User: The target is a DUF4440 domain-containing protein from Actinomycetota.

Target sequence: MPHENVALITRLYEALGRGDAAGMARCYAPEATFTDPFFRGLRGPEVPGMWDMLTSSAERMSVVADEIEADASTGSAHWVATYPFSRSGRDVVNDVRASFRFRDGLIVEHVDRFDARRWGAQAIGPKGNLLALPPLRALLSRALRKQLAAHLARGSAPGPAA

Starting minibinder: QDFFLLILETFFELILAMNHNQLKRAPDEEEAEEIVEDAFEDMDEAAEEMKEIAAEVVEDVEEYNEAAEELLEEGKEELAEMLEEVKEKR

Computed backbone of the complex, before any changes:
């Protein structure tokens, strides 16, 4: 019988495929961390906030996950995301290897690994291969962190009607 | 010389693509304007960072700086056009 955390990972990717940021948030512990090649060292509310920002900005996304394995402490998965990235309709097919640590049936650590250079080439063509280079990744990571901070502030900020 | 300009140009292409969908999904004009202002700041900071790095290694700093500023203005103009398109459809 597969461990309960296999179902947890399965629910995470099913929620992602539906654009259900609240469903994704429920998979994470309040103290969770997340890292991928662009989002470095996210903590706590930043983790579900990132998924909310990403699913809010996507026009459509297809998610297929497989090779899902887990025990009480750790887990892993392979998943592929397909989504448009640019106004020209260019699609990204991002092949991701995920690693997890769990506590009490919730994700406390989530690391995604994918090829940043390949992602860039798909997103914007041959120039995107420059995402192999630390200076460009640093610029992108900084911009993404600022966007995430702004997204979180707008989600908690009182609107004129509030 | 052209290496740092290519990094900057590539970053601007990424910023433009990332913000296109965000602008389409902004709830109102005030948020759309904030998204653009934040993007302008990211572009300004990247241009300044690349000019500082390039100043230590390129042979013709003034030519590099002129090219970097041209890329910056082109990127900002395109982003401003996206913002106006969003405003017209609201």
């Amino acid at each position: 019988m597969p461990h309960e955390n296999v179902a947890l990972i399965t629910r995470l990717y099913e929620a992602l495929g539906r654009g259900d940021a609240a469903g994704m948030a429920r998979c994470y512990a309040p103290e969770a961390t997340f890292t991928d090649p662009f989002f470095r060292g996210l903590r706590g509310p930043e983790v579900p906030g990132m998924w909310d920002m990403l699913t809010s900005s996507a026009e459509r996304m297809s998610v297929v996950a497989d090779e899902i394995e887990a025990d009480a402490s750790t887990g892993s998965a392979h998943w592929v995301a397909t989504y448009p990235f640019s106004r020209s309709g260019r699609d990204v097919v991002n092949d991701v290897r995920a690693s997890f640590r769990f506590r009490d049936g919730l994700i406390v650590e989530h690391v995604d690994r994918f090829d940043a250079r390949r992602w860039g080439a798909q997103a914007i063509g041959p120039k995107g291969n420059l995402l192999a280079l630390p200076p460009l990744r640093a610029l992108l990571s900084r911009a993404l962190r600022k966007q995430l901070a702004a997204h979180l502030a707008r989600g908690s900020a009182p609107g004129p009607a509030a | 010389q052209d290496f740092f300009l290519l990094i900057l140009e590539t970053f601007f292409e990424l910023i433009l693509a990332m913000n296109h969908n965000q602008l389409k999904r902004a709830p109102d004009e005030e948020e759309a304007e904030e998204i653009v202002e934040d993007a302008f700041e990211d572009m300004d900071e990247a241009a300044e960072e690349m000019k500082e790095i390039a100043a230590e290694v390129v042979e013709d700093v003034e030519e590099y700086n002129e090219a970097a500023e041209e890329l910056l203005e082109e990127g900002k103009e395109e982003l401003a056009e996206m913002l106006e398109e969003v405003k017209e459809k609201r």

Every structure and outcome here reflects a prediction of the interface, not a laboratory measurement.

Is the binder's leucine 14 to asparagine variant predicted to hold the target more tightly?

Model: Seemingly not; its grip loosens sharply. Leu14, on helix 1, nestles against target Ile124, Leu131 and Leu136. With asparagine, the binder cannot be placed reliably, probably because a polar amide suits this greasy patch poorly.

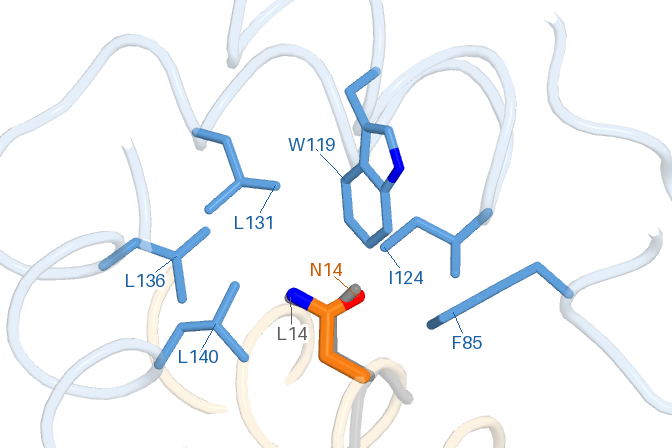
Leucine 14 to asparagine, overlaid on the earlier pose near target Ile124, Leu131 and Leu136, with the old side chain gray, the new orange and the target blue. Dashes in these pictures mark polar contacts in a single prediction; a bond that most other predictions lack is treated as absent in the text.

User: Is predicted binding enhanced by alanine 46 to proline?

Model: No, greatly diminished. Ala46 rests against target Leu139, whereas the variant has no dependable bound arrangement. Proline likely disrupts the binder's helix 2.

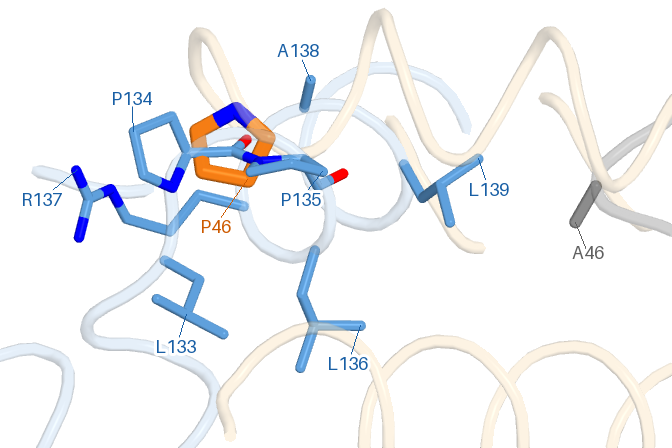
Alanine 46 to proline, overlaid on the earlier pose near target Leu139.

User: Does arginine 25 to glutamine improve on the incumbent's computed binding?

Model: Yes, it improves, and this variant becomes the incumbent. On helix 1, Arg25 lies against target Ser57 and hydrogen-bonds to the Ser56 backbone. Gln25 only grazes those residues and Glu59, so the contacts don't explain the gain.

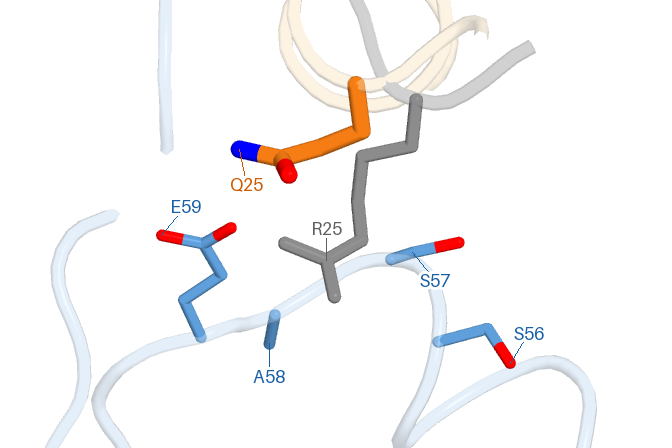
Arginine 25 to glutamine beside target Ser56, Ser57 and Glu59.

User: Would glutamate 41 to aspartate make a stronger or weaker predicted binder?

Model: Neither; it is comparable, so Glu41 stays. Both acids merely brush target Lys146 from helix 2, apparently leaving little for shortening to disturb.

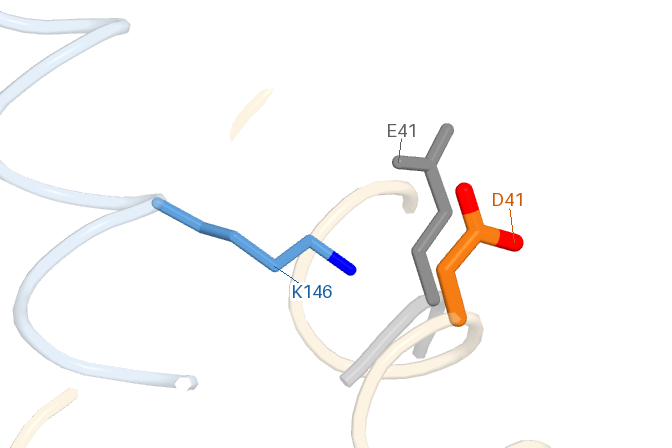
Glutamate 41 to aspartate near target Lys146.

User: With glutamate 34 to tryptophan, which way would modelled binding move?

Model: Probably nowhere, and the incumbent stands. This helix 2 position trades a salt bridge with target Arg154 for packing against it, perhaps an even exchange.

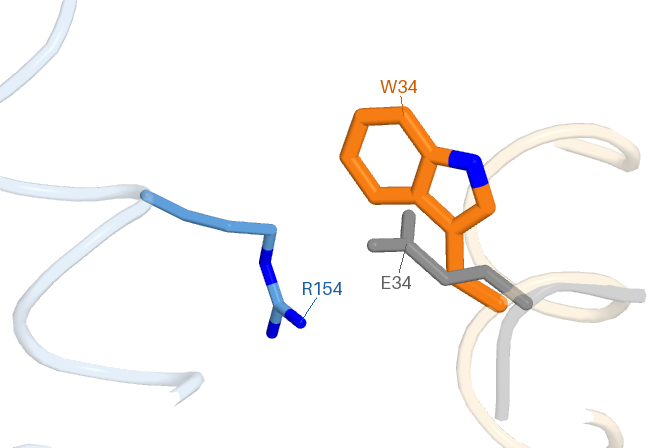
Glutamate 34 to tryptophan beside target Arg154.

User: Is the alanine 46 to isoleucine variant expected to hold on more tightly?

Model: Seemingly not; its grip is much looser. Ile46 still meets target Leu139, but binder Leu14 loses its packing with target Leu136, and binder Asp42 with target Ala143. The branched bulk may wedge the surfaces apart.

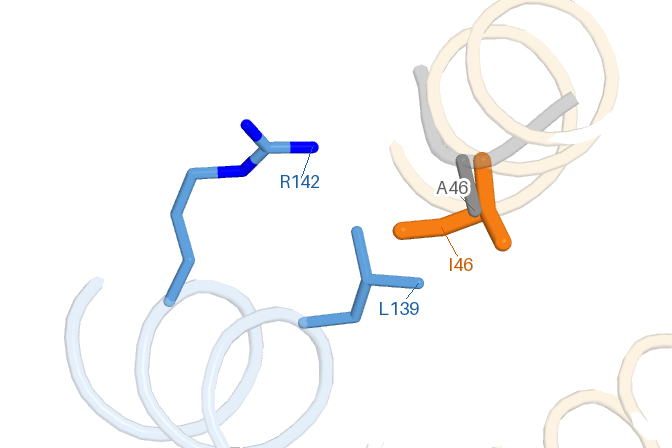
Alanine 46 to isoleucine near target Leu139 and Arg142.

User: Does asparagine 21 to histidine enhance predicted binding?

Model: No, it is essentially unaltered, and Asn21 remains. Either side chain only skims target Ser57 and Pro84 from helix 1.

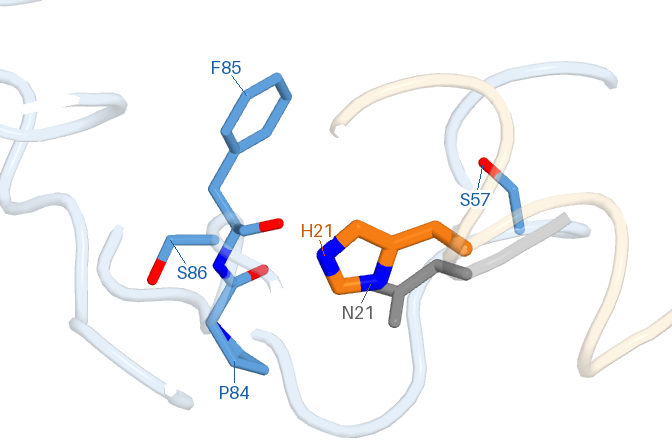
Asparagine 21 to histidine near target Ser57 and Pro84.

User: Against the incumbent, does glutamate 13 to arginine improve computed binding?

Model: No, it declines. Glu13, on helix 1, leans on target Ile124. Arginine hydrogen-bonds to that residue's backbone but brings positive charge close to target Lys127, and repulsion plausibly outweighs the new bond.

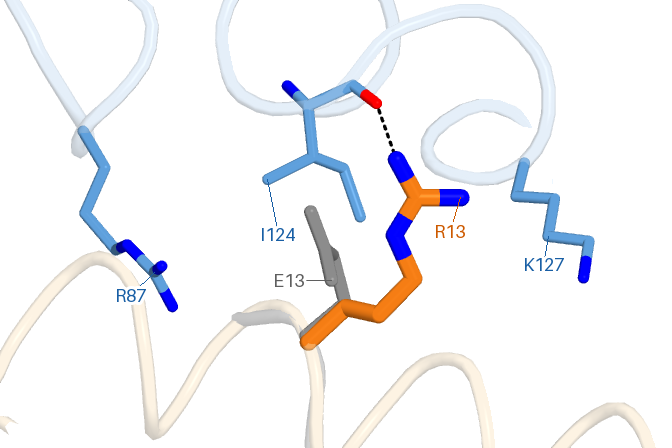
Glutamate 13 to arginine beside target Ile124 and Lys127.

User: Would glutamate 13 to leucine give stronger or weaker predicted binding?

Model: Neither, so it is not adopted. Leucine keeps the contact with target Ile124 and also lies along Lys127, suggesting that a neutral side chain serves as well as the acid.

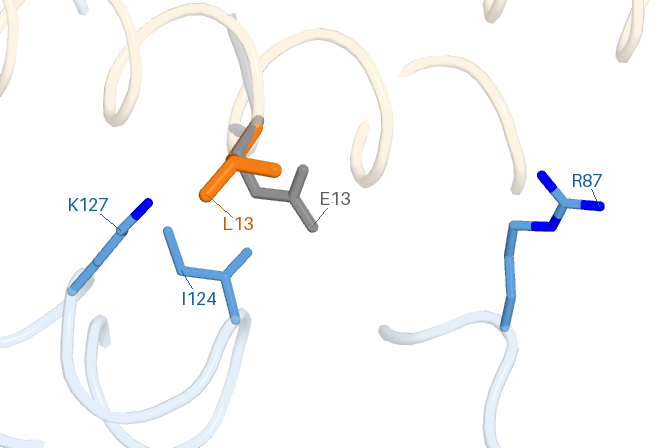
Glutamate 13 to leucine beside target Ile124 and Lys127.

User: If the incumbent acquires phenylalanine 11 to aspartate, where does modelled binding go?

Model: Steeply downward, most likely. Phe11 reaches from helix 1 to target Leu136, Leu139, Leu140 and Ala143. Aspartate yields no convincing complex, presumably because it removes the ring and offers charge to a nonpolar surface.

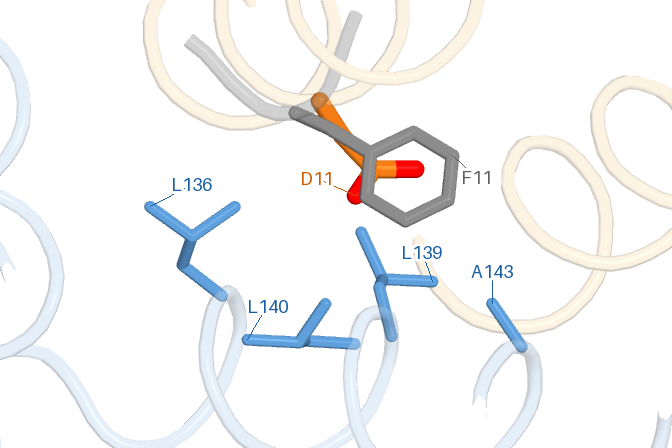
Phenylalanine 11 to aspartate among target Leu136, Leu139, Leu140 and Ala143.

User: Does glutamate 78 to glutamine tighten the predicted grip?

Model: Seemingly not; it stays similar, and Glu78 is retained. Its salt bridge from helix 3 to target Arg87 gives way to a glancing contact, so that pairing appears dispensable.

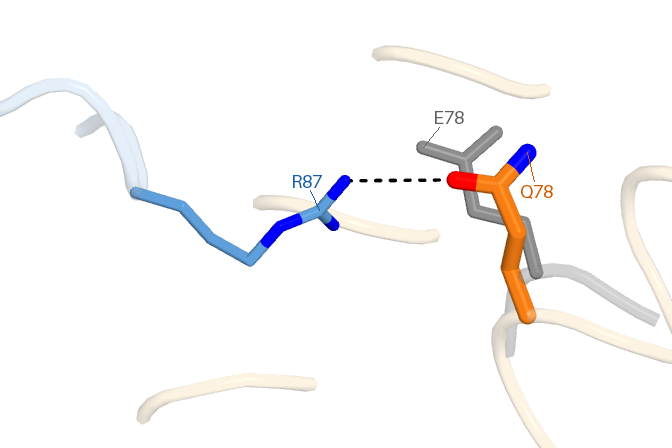
Glutamate 78 to glutamine near target Arg87.

User: Is computed binding enhanced by alanine 17 to glutamate?

Model: Yes, enhanced, and Glu17 joins Gln25 in the incumbent. Ala17, on helix 1, touches target Phe85. Glutamate keeps that contact and extends to target Ser86 and Arg87, forming both a salt bridge and a backbone hydrogen bond with the arginine. Its reach and complementary charge probably account for the gain.

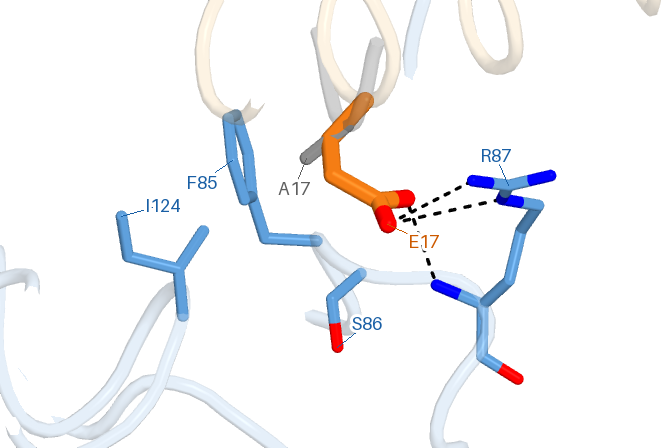
Alanine 17 to glutamate beside target Phe85, Ser86 and Arg87.

User: Does alanine 46 to glycine improve on that incumbent's predicted binding?

Model: Yes, it improves, and Gly46 is carried forward. Glycine has less contact with target Leu139 than alanine does, but binder Glu49 and Met50 now settle against that leucine. Removing the methyl may let helix 2 sit closer, although some packing elsewhere is lost.

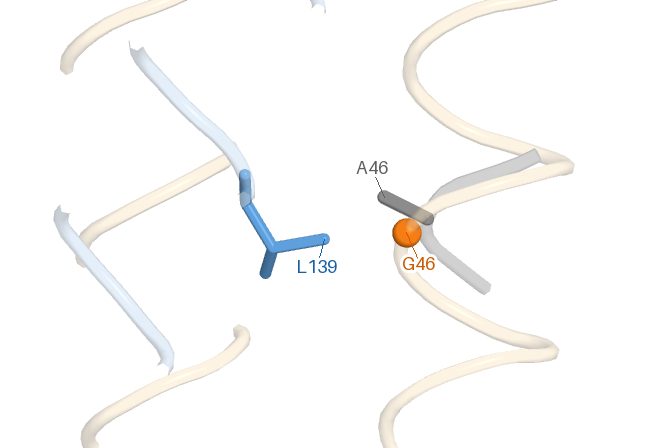
Alanine 46 to glycine beside target Leu139.

User: Would leucine 14 to isoleucine make a stronger or weaker modelled binder?

Model: Neither; Leu14 stays. Both isomers contact target Ile124 and Leu131, with isoleucine exchanging target Trp119 for Leu140. Given the asparagine result, hydrophobicity seems to matter more here than exact shape.

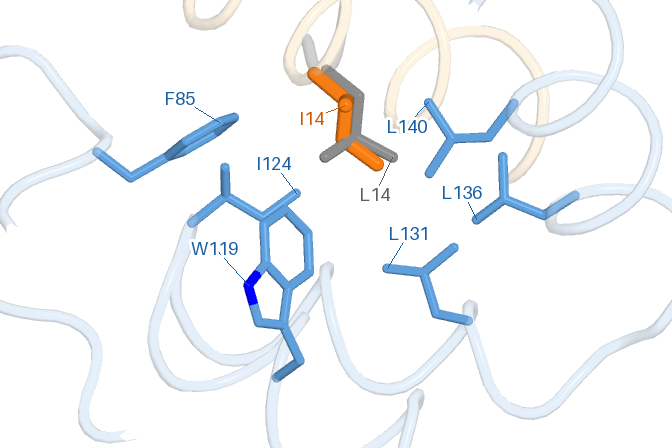
Leucine 14 to isoleucine among target Trp119, Ile124, Leu131 and Leu140.

User: Which way would isoleucine 7 to phenylalanine move expected binding?

Model: Downward, most likely. Ile7, on helix 1, meets target Leu133 and Leu136, and the ring adds Pro135 and Leu139. However, binder Thr10, Leu14 and Met18 lose packing with target Leu136, Trp119 and Phe85, respectively. The larger group may unseat the rest of the helix.

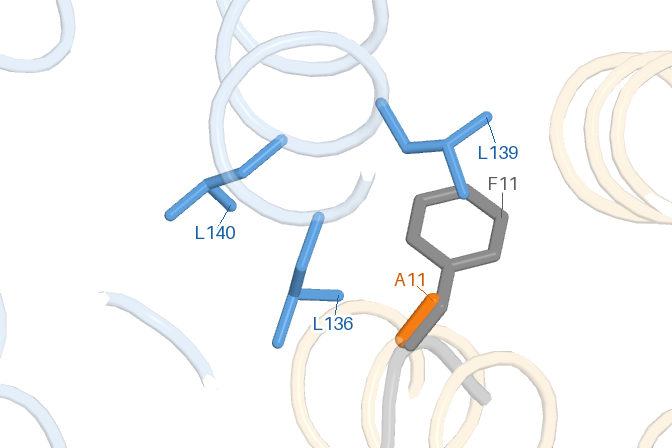
Leucine-rich target surface with Leu136, Leu139 and Leu140, around the binder's phenylalanine 11 to alanine substitution.

User: Does that phenylalanine 11 to alanine variant, which comes just before the position 7 variant and faces the same incumbent, tighten the predicted grip?

Model: Seemingly not; it loosens greatly. Phe11 presses against target Leu136 and Leu139, which alanine scarcely reaches. No charge is introduced, so losing the large hydrophobic group appears damaging in itself.

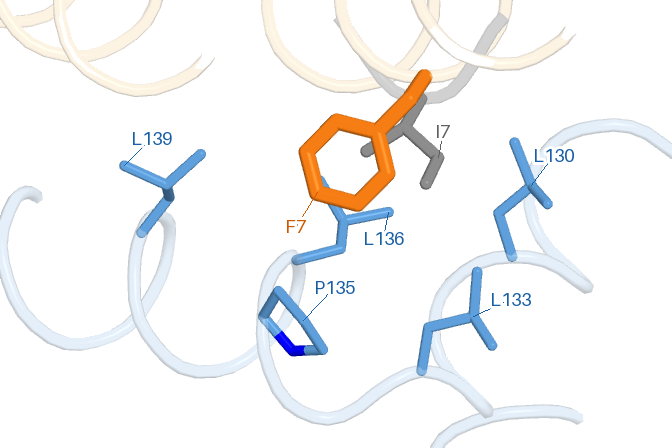
Isoleucine 7 to phenylalanine among target Leu133, Pro135, Leu136 and Leu139.

User: Is predicted binding enhanced by glutamate 13 to alanine?

Model: No, it is essentially unaltered, so Glu13 stays. In this incumbent it contacts target Ile124 and forms a salt bridge with Lys127, while alanine hardly reaches either. Avoiding positive charge here seems more important than keeping the bridge.

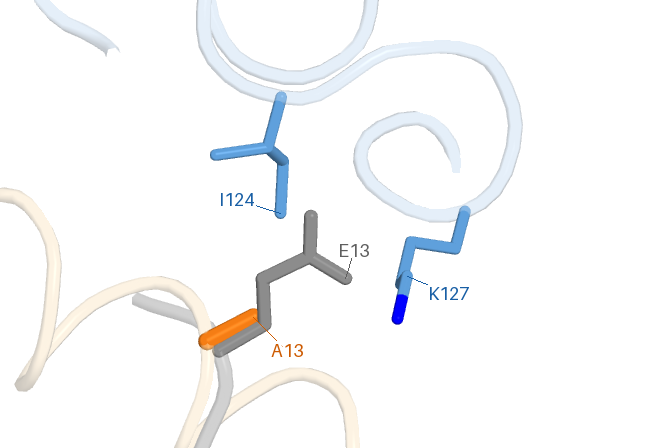
Glutamate 13 to alanine beside target Ile124 and Lys127.

User: Which design comes out best overall?

Model: The one combining arginine 25 to glutamine, alanine 17 to glutamate and alanine 46 to glycine. It is predicted to bind far better than the start, with a confidently modelled interface.

Final sequence: QDFFLLILETFFELILEMNHNQLKQAPDEEEAEEIVEDAFEDMDEGAEEMKEIAAEVVEDVEEYNEAAEELLEEGKEELAEMLEEVKEKR

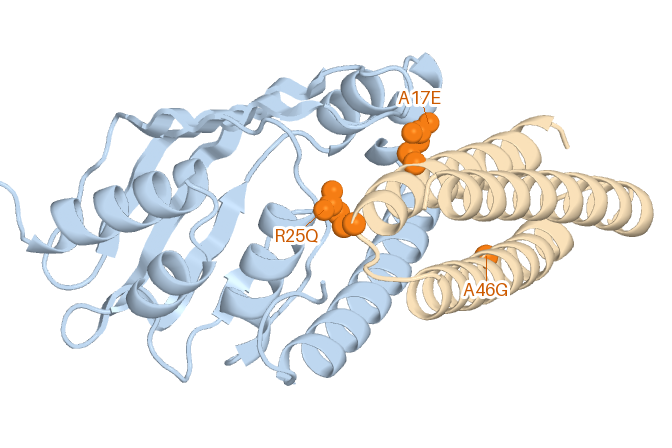
The final complex, with the target pale blue, the binder pale orange and side chains that differ from the start as orange spheres.

User: What does this target want from a binder?

Model: The predictions favor a hydrophobic face on helix 1 against the target's leucine-rich helices. Binder position 11 wants a large nonpolar group such as phenylalanine, position 14 accepts leucine or isoleucine, and position 7 prefers isoleucine to phenylalanine. Beside that core, they favor glutamate at 17 to engage target Arg87, glycine at 46 to leave room for target Leu139, and glutamine over arginine at 25, for unclear reasons. Binder positions 21, 34, 41 and 78 each tolerate the one substitution tried.

They argue against shrinking or charging position 11, making 14 polar, placing proline or bulk at 46, and putting a positive charge at 13 beside target Lys127.